Biochemist: The binder covers a mostly helical surface of its target, a globin domain-containing protein from Sulfurimonadaceae, where hydrophobic side chains lie among charged ones.

The target sequence is: MIPEEHFKNLQKSAPKVAENIHEITERTFTLLFDAHPELKVLFKDVSREYPREFGSAVLALSSLIDRPDKLQLFAVKFKAMHPSVSPEAFGFMFEALLRAMKQVMGLKALPKAINAWDAAITHFREHYL

The starting antibody Fv is: VH: QVQLLESGAVLARPGTSVKISCKASGFTLTDYDIHWVKQRPGQGLEWIGGNIGDDGKTMYDPKFQGRVTITADTSTSTVFMELSSLRSEDTAVYYCARGDKARFDYWGQGTLVTVSS VL: DIQMTQSPSSLSASVGDRVTITCKASQDVYSKLSWYQQKPEKAPKSLIYYSWLLDDGVPSRFSGSGSGTDYTLTISSLQPEDFATYYCLQLFGSSVTFGGGTKVEIK

Backbone model:
């Protein structure tokens, strides 16, 4: 479980992230491919179709972080839909996601919210991927 | 055990107001969204308003904007919905529901409001 | 504002039938879609959330699928207690919209 303060800040910020999820997702892949051009081959066609699934996973994380049983089911389904993506590649994607959240939400992204999303993503990566 | 207990049925005249209560037990009220849902006899479910947005600010469906006010008393763990300028089409059952994980997981039993001349 | 189109509005079925109900959103709701069962004179009951996750205590004959704008509730083998009205709900961002409902009646 992530610390209670992070959980509260995650829940408070989730609606705003949801409203911006399309642009956050598009920016995530831009940043990912800039940093890791070799991953572009894996995601080129999917980046047009994959943003919805990635965005759904991001939003599910905020909803399910306190239910390990449901988060595990979601993680298994998500990995099965992307069998060629290694845990390392998911790690790069999530690093790009945090940067994208900062960029899209601008200076009004409170550090408490970004730290909460970092904590949730780290927990997900360490225990489910 | 999570429970939402609504106040009793109301008979009201057109043009008056009604205020319905929803007492929460088994959870801390400020940790969850509380929403209100209308259902006319034989009709579907209709969202009225609830705590949505950046700070959990109350949002209302445009159809009800200006006639509905949702408030809470955290000391009694109770949420209220006040509907003013009552009309015959406001005759309905009104539910409160707890929002969690992008759905309404617990519902009150419903409050029947009857508006008649 | 996000519109939800639920179909069919009603259907008749027999015990043991496979039942499929659909909801279509006017825009992508990123799987923030839930399904409810309502019996006469009762409050709705949550069945499925996040498009496909069963809520606690819901029988495994219920399943959900879909993404983007198109979502489906399936009952694999209808039981007598499943005759009810079903609703979808989207709760994406700051928006909340119910589908119009599907009444499942005994044939």
């Amino acid at each position: 479980m992530i610390p209670e303060e992070h959980f509260k800040n995650l829940q408070k910020s989730a609606p705003k992230v949801a409203e911006n999820i399309h642009e956050i997702t598009e920016r995530t892949f831009t940043l990912l491919f800039d940093a890791h051009p070799e991953l572009k081959v894996l995601f080129k066609d999917v980046s047009r179709e994959y943003p919805r699934e990635f965005g759904s996973a991001v939003l599910a994380l905020s909803s399910l972080i306190d239910r390990p049983d449901k988060l595990q089911l979601f993680a298994v389904k998500f990995k099965a839909m992307h069998p060629s993506v290694s845990p390392e590649a998911f790690g790069f994607m999530f690093e790009a996601l945090l940067r994208a959240m900062k960029q899209v939400m601008g200076l009004k992204a409170l550090p408490k919210a970004i730290n909460a999303w970092d904590a949730a993503i780290t927990h997900f990566r360490e225990h489910y991927l | 055990q999570v429970q939402l207990l609504e106040s009793g049925a109301v008979l009201a005249r057109p043009g008056t107001s009604v205020k319905i209560s929803c007492k929460a037990s088994g959870f801390t009220l400020t940790d969850y969204d509380i929403h209100w849902v209308k259902q006319r006899p034989g009709q579907g479910l209709e969202w009225i308003g609830g705590n949505i947005g950046d700070d959990g600010k109350t949002m209302y469906d445009p159809k009800f904007q200006g006639r509905v006010t949702i408030t809470a008393d955290t000391s009694t763990s109770t949420v209220f919905m006040e509907l003013s300028s009552l009309r015959s089409e406001d005759t309905a059952v009104y539910y409160c529901a707890r929002g969690d994980k992008a759905r309404f997981d617990y519902w009150g039993q419903g409050t029947l409001v009857t508006v008649s001349s | 504002d996000i519109q939800m189109t639920q179909s069919p509005s009603s259907l008749s079925a027999s015990v043991g039938d496979r039942v499929t109900i659909t909801c279509k959103a006017s825009q992508d709701v990123y799987s923030k879609l839930s399904w409810y069962q309502q019996k006469p004179e009762k409050a709705p009951k949550s069945l499925i959330y996040y498009s496909w996750l069963l809520d606690d205590g819901v029988p495994s004959r219920f399943s959900g699928s879909g993404s983007g704008t198109d979502y489906t509730l399936t009952i694999s083998s209808l039981q007598p207690e499943d005759f009810a009205t079903y609703y979808c709900l989207q709760l994406f961002g700051s928006s909340v919209t119910f589908g119009g409902g599907t009444k499942v009646e005994i044939k």

How should I read each step?

Structural biologist: Every structure and outcome here is computed, and none is confirmed by experiment. H: and L: mark the binder's heavy and light chains, while target residues have no prefix. Numbering runs sequentially along each chain.

Biochemist: The first step applies L:Y30D and L:W52Q to the starting design. What happens?

Structural biologist: Predicted binding is greatly reduced. L:Y30, in CDR-L1, rests against I21, R52, G55 and L59, while L:W52, in CDR-L2, covers L73, F74 and K77. The variant cannot be placed reliably on the target. Trading both aromatic rings for polar groups probably removes important packing, though their shares cannot be separated. The starting design remains the current lead.

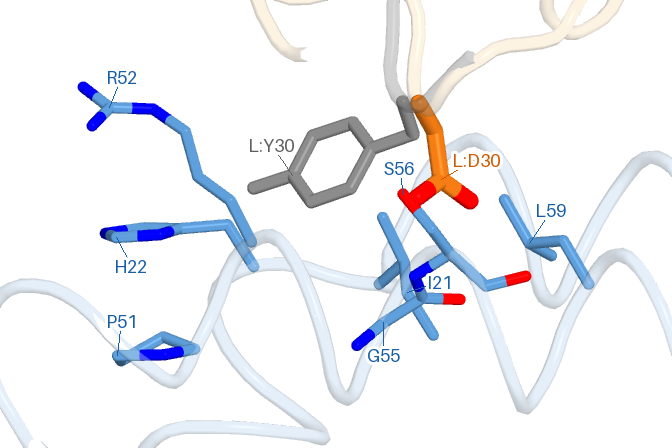
L:Y30D overlaid on the earlier pose near I21, R52, S56 and L59, with the old side chain gray, the new one orange and target residues blue. These views use one predicted model apiece and draw its polar contacts as dashes; the text counts only contacts that most of the models share.

Biochemist: What about H:F104L with L:K32V?

Structural biologist: This pair is predicted to improve binding and becomes the current lead. Neither residue at H:104, in CDR-H3, makes a consistent target contact. In CDR-L1, L:K32 grazes L59 and S63, and valine grazes only L59. Removing a charge beside leucine may help, but the contacts offer no clear explanation, and H:D54 even loses its salt bridge to K16.

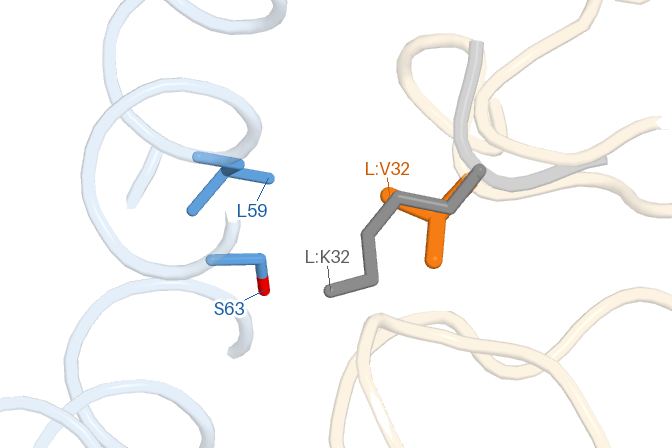
L:K32V beside L59 and S63.

Biochemist: And adding L:S31D?

Structural biologist: That is expected to enhance affinity, and it is carried forward. This CDR-L1 serine only brushes S56, whereas aspartate hydrogen-bonds to it and forms a salt bridge with R52, apparently outweighing the nearby negative charge of E53. Elsewhere, the H:D54 bridge to K16 returns and H:K101 settles against Q11, while L:Y30 loses contact with H22 and G55.

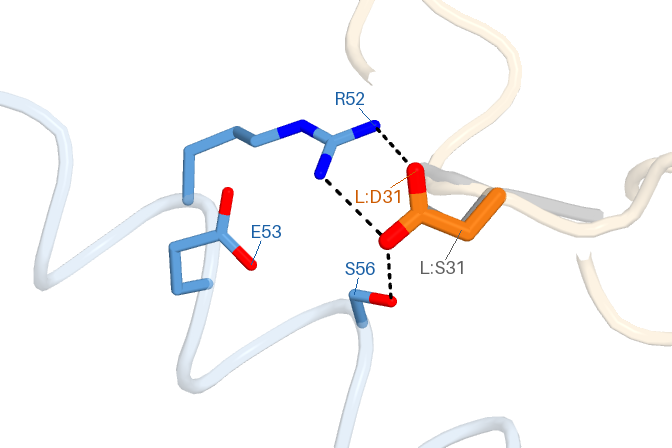
L:S31D with R52, E53 and S56.

Biochemist: How do H:D54K and L:W52D fare together?

Structural biologist: By the model, that variant is far less likely to bind, so it is dropped. It has no dependable pose, leaving only the old contacts to reason from. In CDR-H2, lysine would face the positive K16, formerly a salt-bridge partner. Aspartate at L:52 would offer a charge to the hydrophobic L73 and F74. Either could hurt.

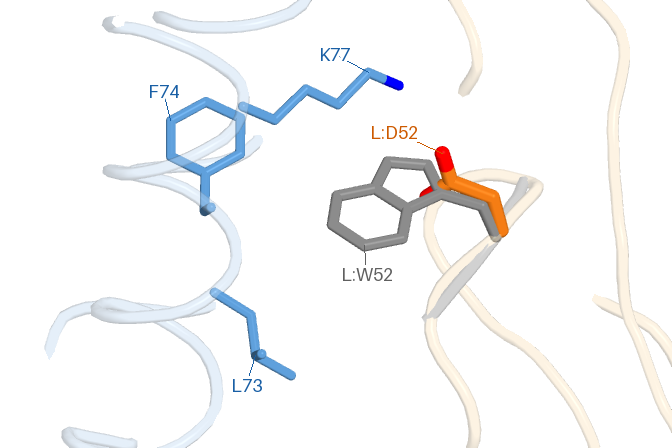
L:W52D overlaid on the earlier pose near L73, F74 and K77.

Biochemist: What does L:W52F do alone?

Structural biologist: It is predicted to impair binding severely. Phenylalanine still meets F74 and K77 but no longer reaches L73. Farther away, H:D54 moves from K16 to K12, and H:K101 stops packing against Q11. Being aromatic seems insufficient here, and the larger tryptophan stays.

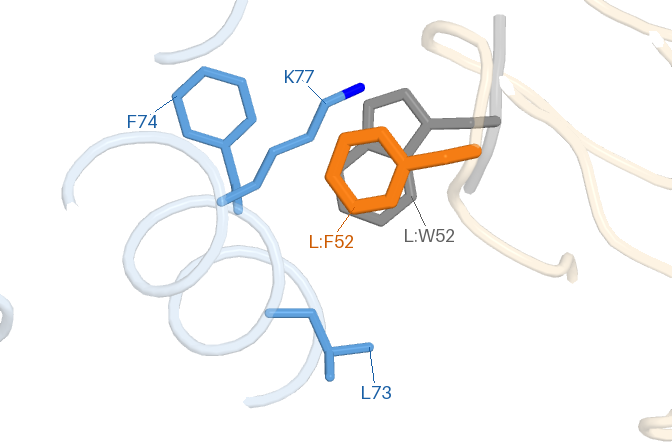
L:W52F beside L73, F74 and K77.

Biochemist: And L:S94D, in CDR-L3?

Structural biologist: Predicted binding is reduced, so serine is kept. Its hydroxyl can donate a hydrogen bond to E19. Aspartate loses that bond and puts one negative charge near another, which probably accounts for the decline.

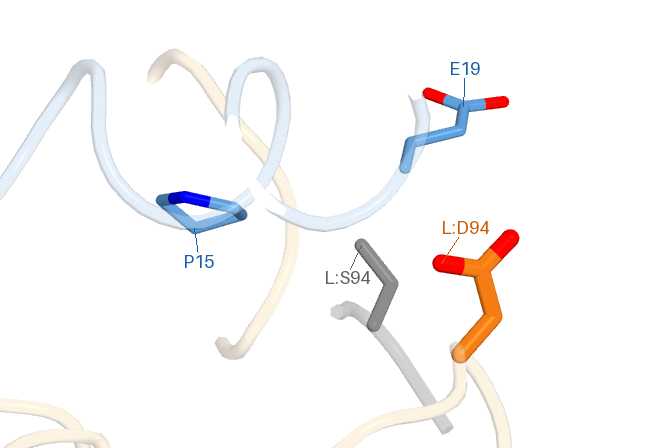
L:S94D near P15 and E19.

Biochemist: What comes of pairing H:K101R with L:D56N?

Structural biologist: Predicted binding is improved, and both join the current lead. In CDR-H3, arginine keeps lysine's hydrogen bond to the Q11 backbone and its packing against Q11 and P15. In CDR-L2, asparagine gives up salt bridges to R67 and K70 and only skims D69 and K70, but it removes a negative charge near D69. That relief might contribute, although neither replacement is tested alone. The H:D54 bridge to K16 also disappears again, so salt bridges by themselves are a poor guide.

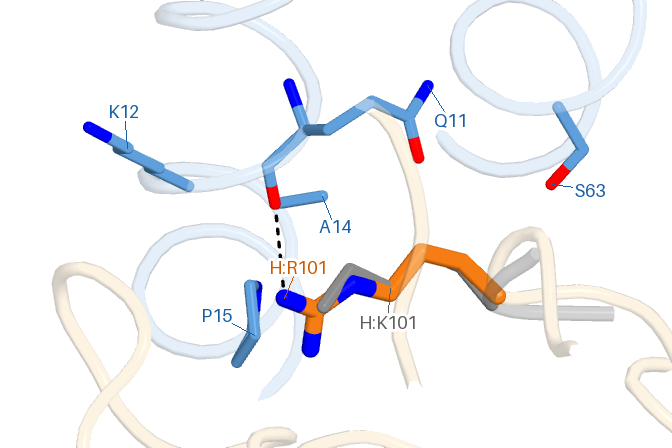
H:K101R with Q11, K12, P15 and S63.

Biochemist: What about its neighbor, with H:A102V?

Structural biologist: It is expected to reduce affinity sharply and is set aside. Alanine makes glancing contact with S63. Valine presses against it, and H:D100 gains a backbone hydrogen bond to the same serine. Those added contacts do not explain the loss, though a branched side chain may fit this loop poorly.

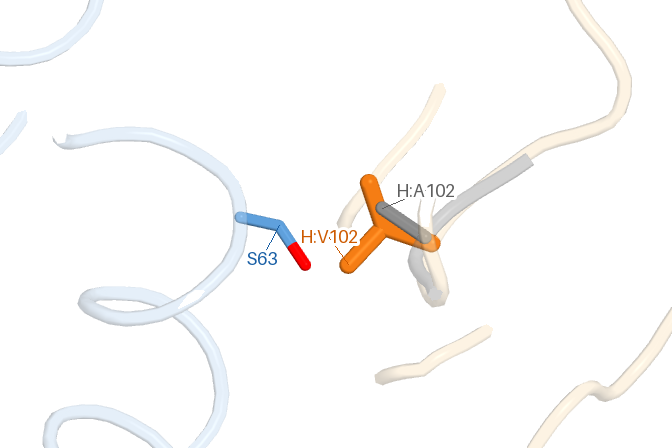
H:A102V next to S63.

Biochemist: And H:G99D, in the same loop?

Structural biologist: Binding becomes much less likely, by the model, so glycine stays. Neither residue steadily touches the target, suggesting an indirect effect on loop shape. H:R101 loses its bond to the Q11 backbone and picks up F7 and S63. H:D54 shifts from K16 to K12, and H:D55 loses its backbone hydrogen bond with K12.

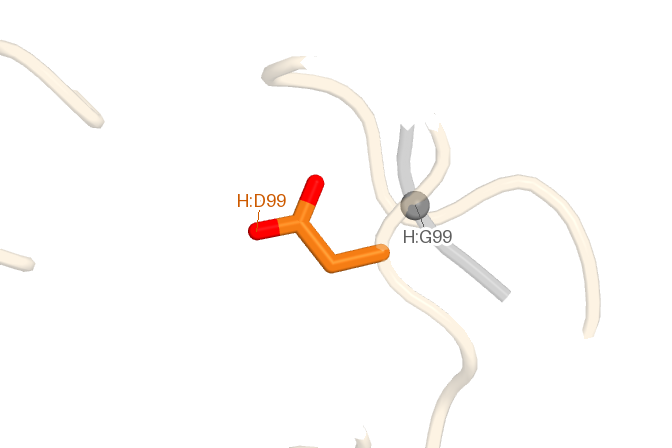
H:G99D, with no target residue close enough to be drawn.

Biochemist: How does L:W52F behave in the lead as it now stands?

Structural biologist: Again, predicted binding is greatly reduced, and the replacement is discarded. Tryptophan spans L73, F74 and K77, but here the binder shifts and phenylalanine finds no lasting contact. L:Y30 also loses its packing against S56, and L:Y50 its hydrogen bonds to that residue. Tryptophan may help hold the whole binder in position.

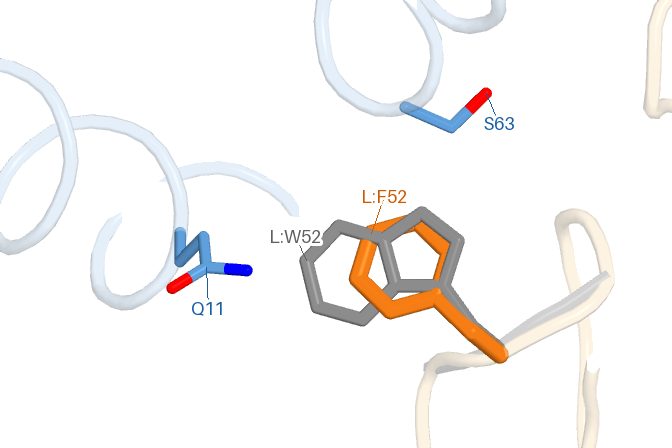
L:W52F with the old binder overlaid on the new pose, showing Q11 and S63.

Biochemist: Suppose L:W52F comes with L:V32K?

Structural biologist: The pair is expected to reduce affinity greatly, and neither is kept. Valine has no regular target contact in the current lead, and the restored lysine just reaches S63. Phenylalanine contacts F74 and K77 but misses L73, echoing its first appearance. The lysine's own effect remains unclear.

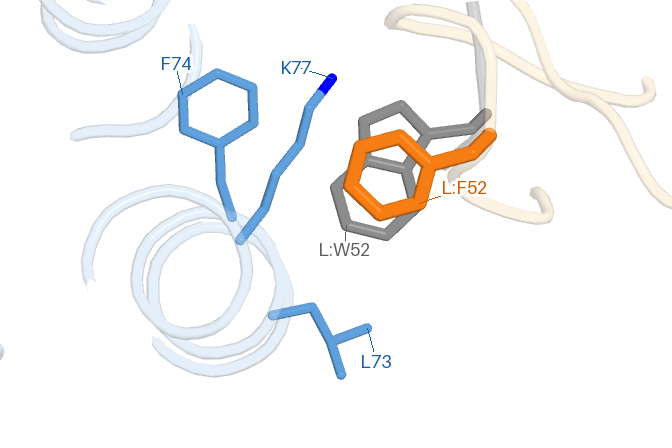
L:W52F with L73, F74 and K77.

Biochemist: And L:W52F with H:A102V?

Structural biologist: Together they are predicted to impair binding badly, as each does alone. Valine again lies against S63, with the extra backbone bond from H:D100, while phenylalanine retains only K77 of tryptophan's partners. The current lead stands.

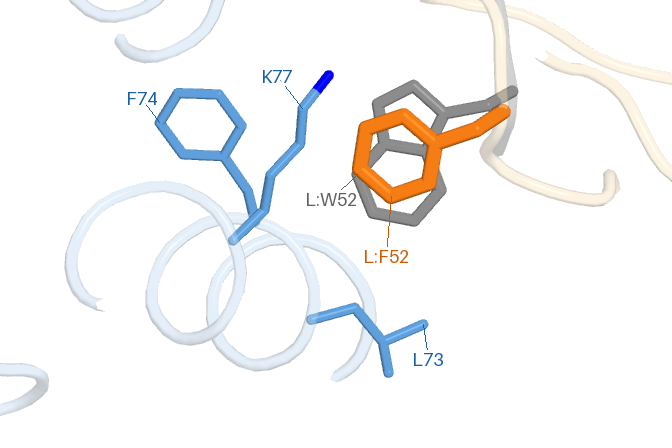
L:W52F alongside L73, F74 and K77.

Biochemist: What follows from L:D31G and L:G93S?

Structural biologist: A large reduction in predicted binding, so both are dropped. Glycine at L:31 forfeits the salt bridge to R52 and the hydrogen bond to S56. In CDR-L3, L:G93 lightly touches P15 and A18, while serine holds no steady contact. L:Y50 also exchanges its bonds to S56 for one to the L59 backbone. The earlier gain from L:S31D suggests that losing aspartate matters, but L:G93S may contribute.

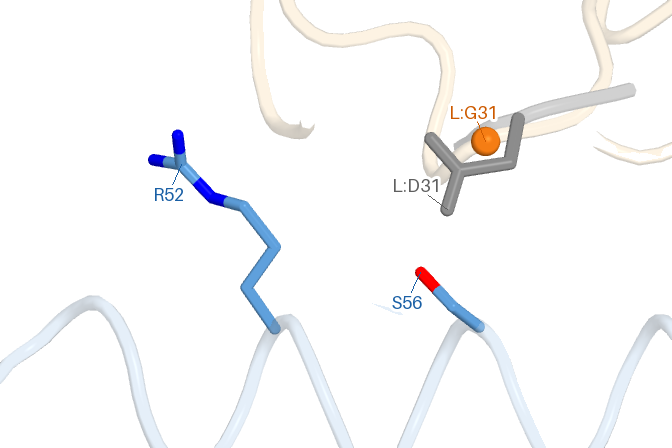
L:D31G near R52 and S56.

Biochemist: How about H:A102V with L:V32K?

Structural biologist: The model makes this variant far less likely to bind, and it is not retained. Beforehand, H:A102 only grazes S63 and L:V32 has no stable partner. Afterward there is no trustworthy pose. Both new residues approach S63 in other variants, so crowding there is possible.

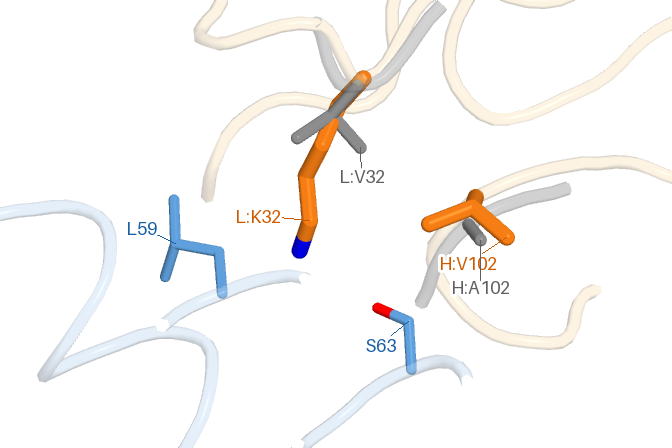
H:A102V and L:V32K with L59 and S63.

Biochemist: And H:G99D with H:A102V?

Structural biologist: Predicted binding is strongly reduced, as with either alone, and the current lead is unchanged. Aspartate, like glycine, makes no steady target contact, and valine sits against S63. H:D54 loses its packing against K16 and H:D55 its backbone bond with K12, again suggesting that changes in CDR-H3 can disturb CDR-H2.

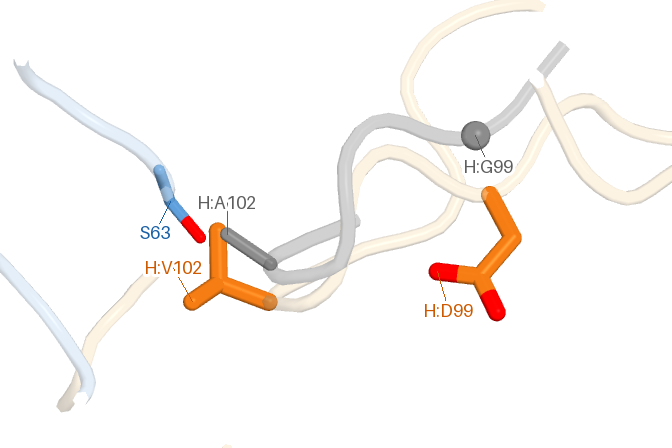
H:A102V and H:G99D, shown with S63.

Biochemist: Which design comes out best overall?

Structural biologist: The one carrying H:K101R, H:F104L, L:S31D, L:K32V and L:D56N. Its predicted binding is greatly improved over the start, and its interface is modelled with confidence.

Its sequence is: VH: QVQLLESGAVLARPGTSVKISCKASGFTLTDYDIHWVKQRPGQGLEWIGGNIGDDGKTMYDPKFQGRVTITADTSTSTVFMELSSLRSEDTAVYYCARGDRARLDYWGQGTLVTVSS VL: DIQMTQSPSSLSASVGDRVTITCKASQDVYDVLSWYQQKPEKAPKSLIYYSWLLDNGVPSRFSGSGSGTDYTLTISSLQPEDFATYYCLQLFGSSVTFGGGTKVEIK

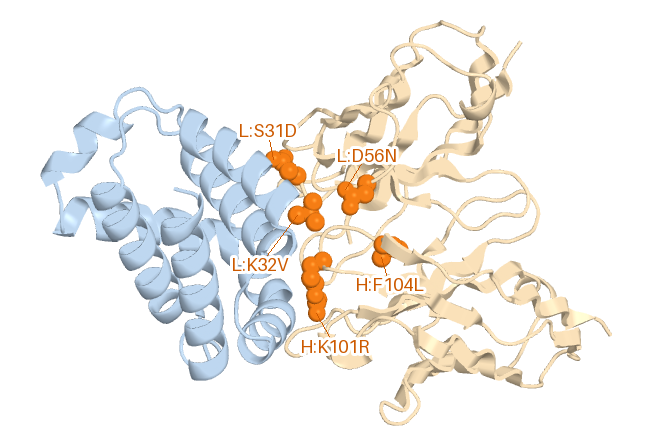
The whole final complex, with the target pale blue, the binder pale orange and side chains that differ from the start as orange spheres.

Biochemist: So what does this target want from a binder?

Structural biologist: The predictions favor tryptophan at L:52 across L73, F74 and K77, aspartate at L:31 facing R52 and S56, and a neutral hydrogen-bond donor such as serine at L:94 beside E19. In CDR-H3 they favor keeping H:G99 and H:A102 small, flanking a long basic side chain at H:101 that reaches Q11 and P15.

The modelled interface also uses L:Y30 and L:F92 against I21 and L59, L:Y50 against S56 and A60, and L:L53 against L64 and L73. L:D28 pairs with R52, and H:D100 and H:D105 with R67. None of these is tested individually, and the retained replacements other than L:S31D are supported only as pairs.

The predictions argue against shrinking L:W52, even to phenylalanine, placing an acid at L:94, or introducing aspartate at H:99 or valine at H:102, even when new contacts appear.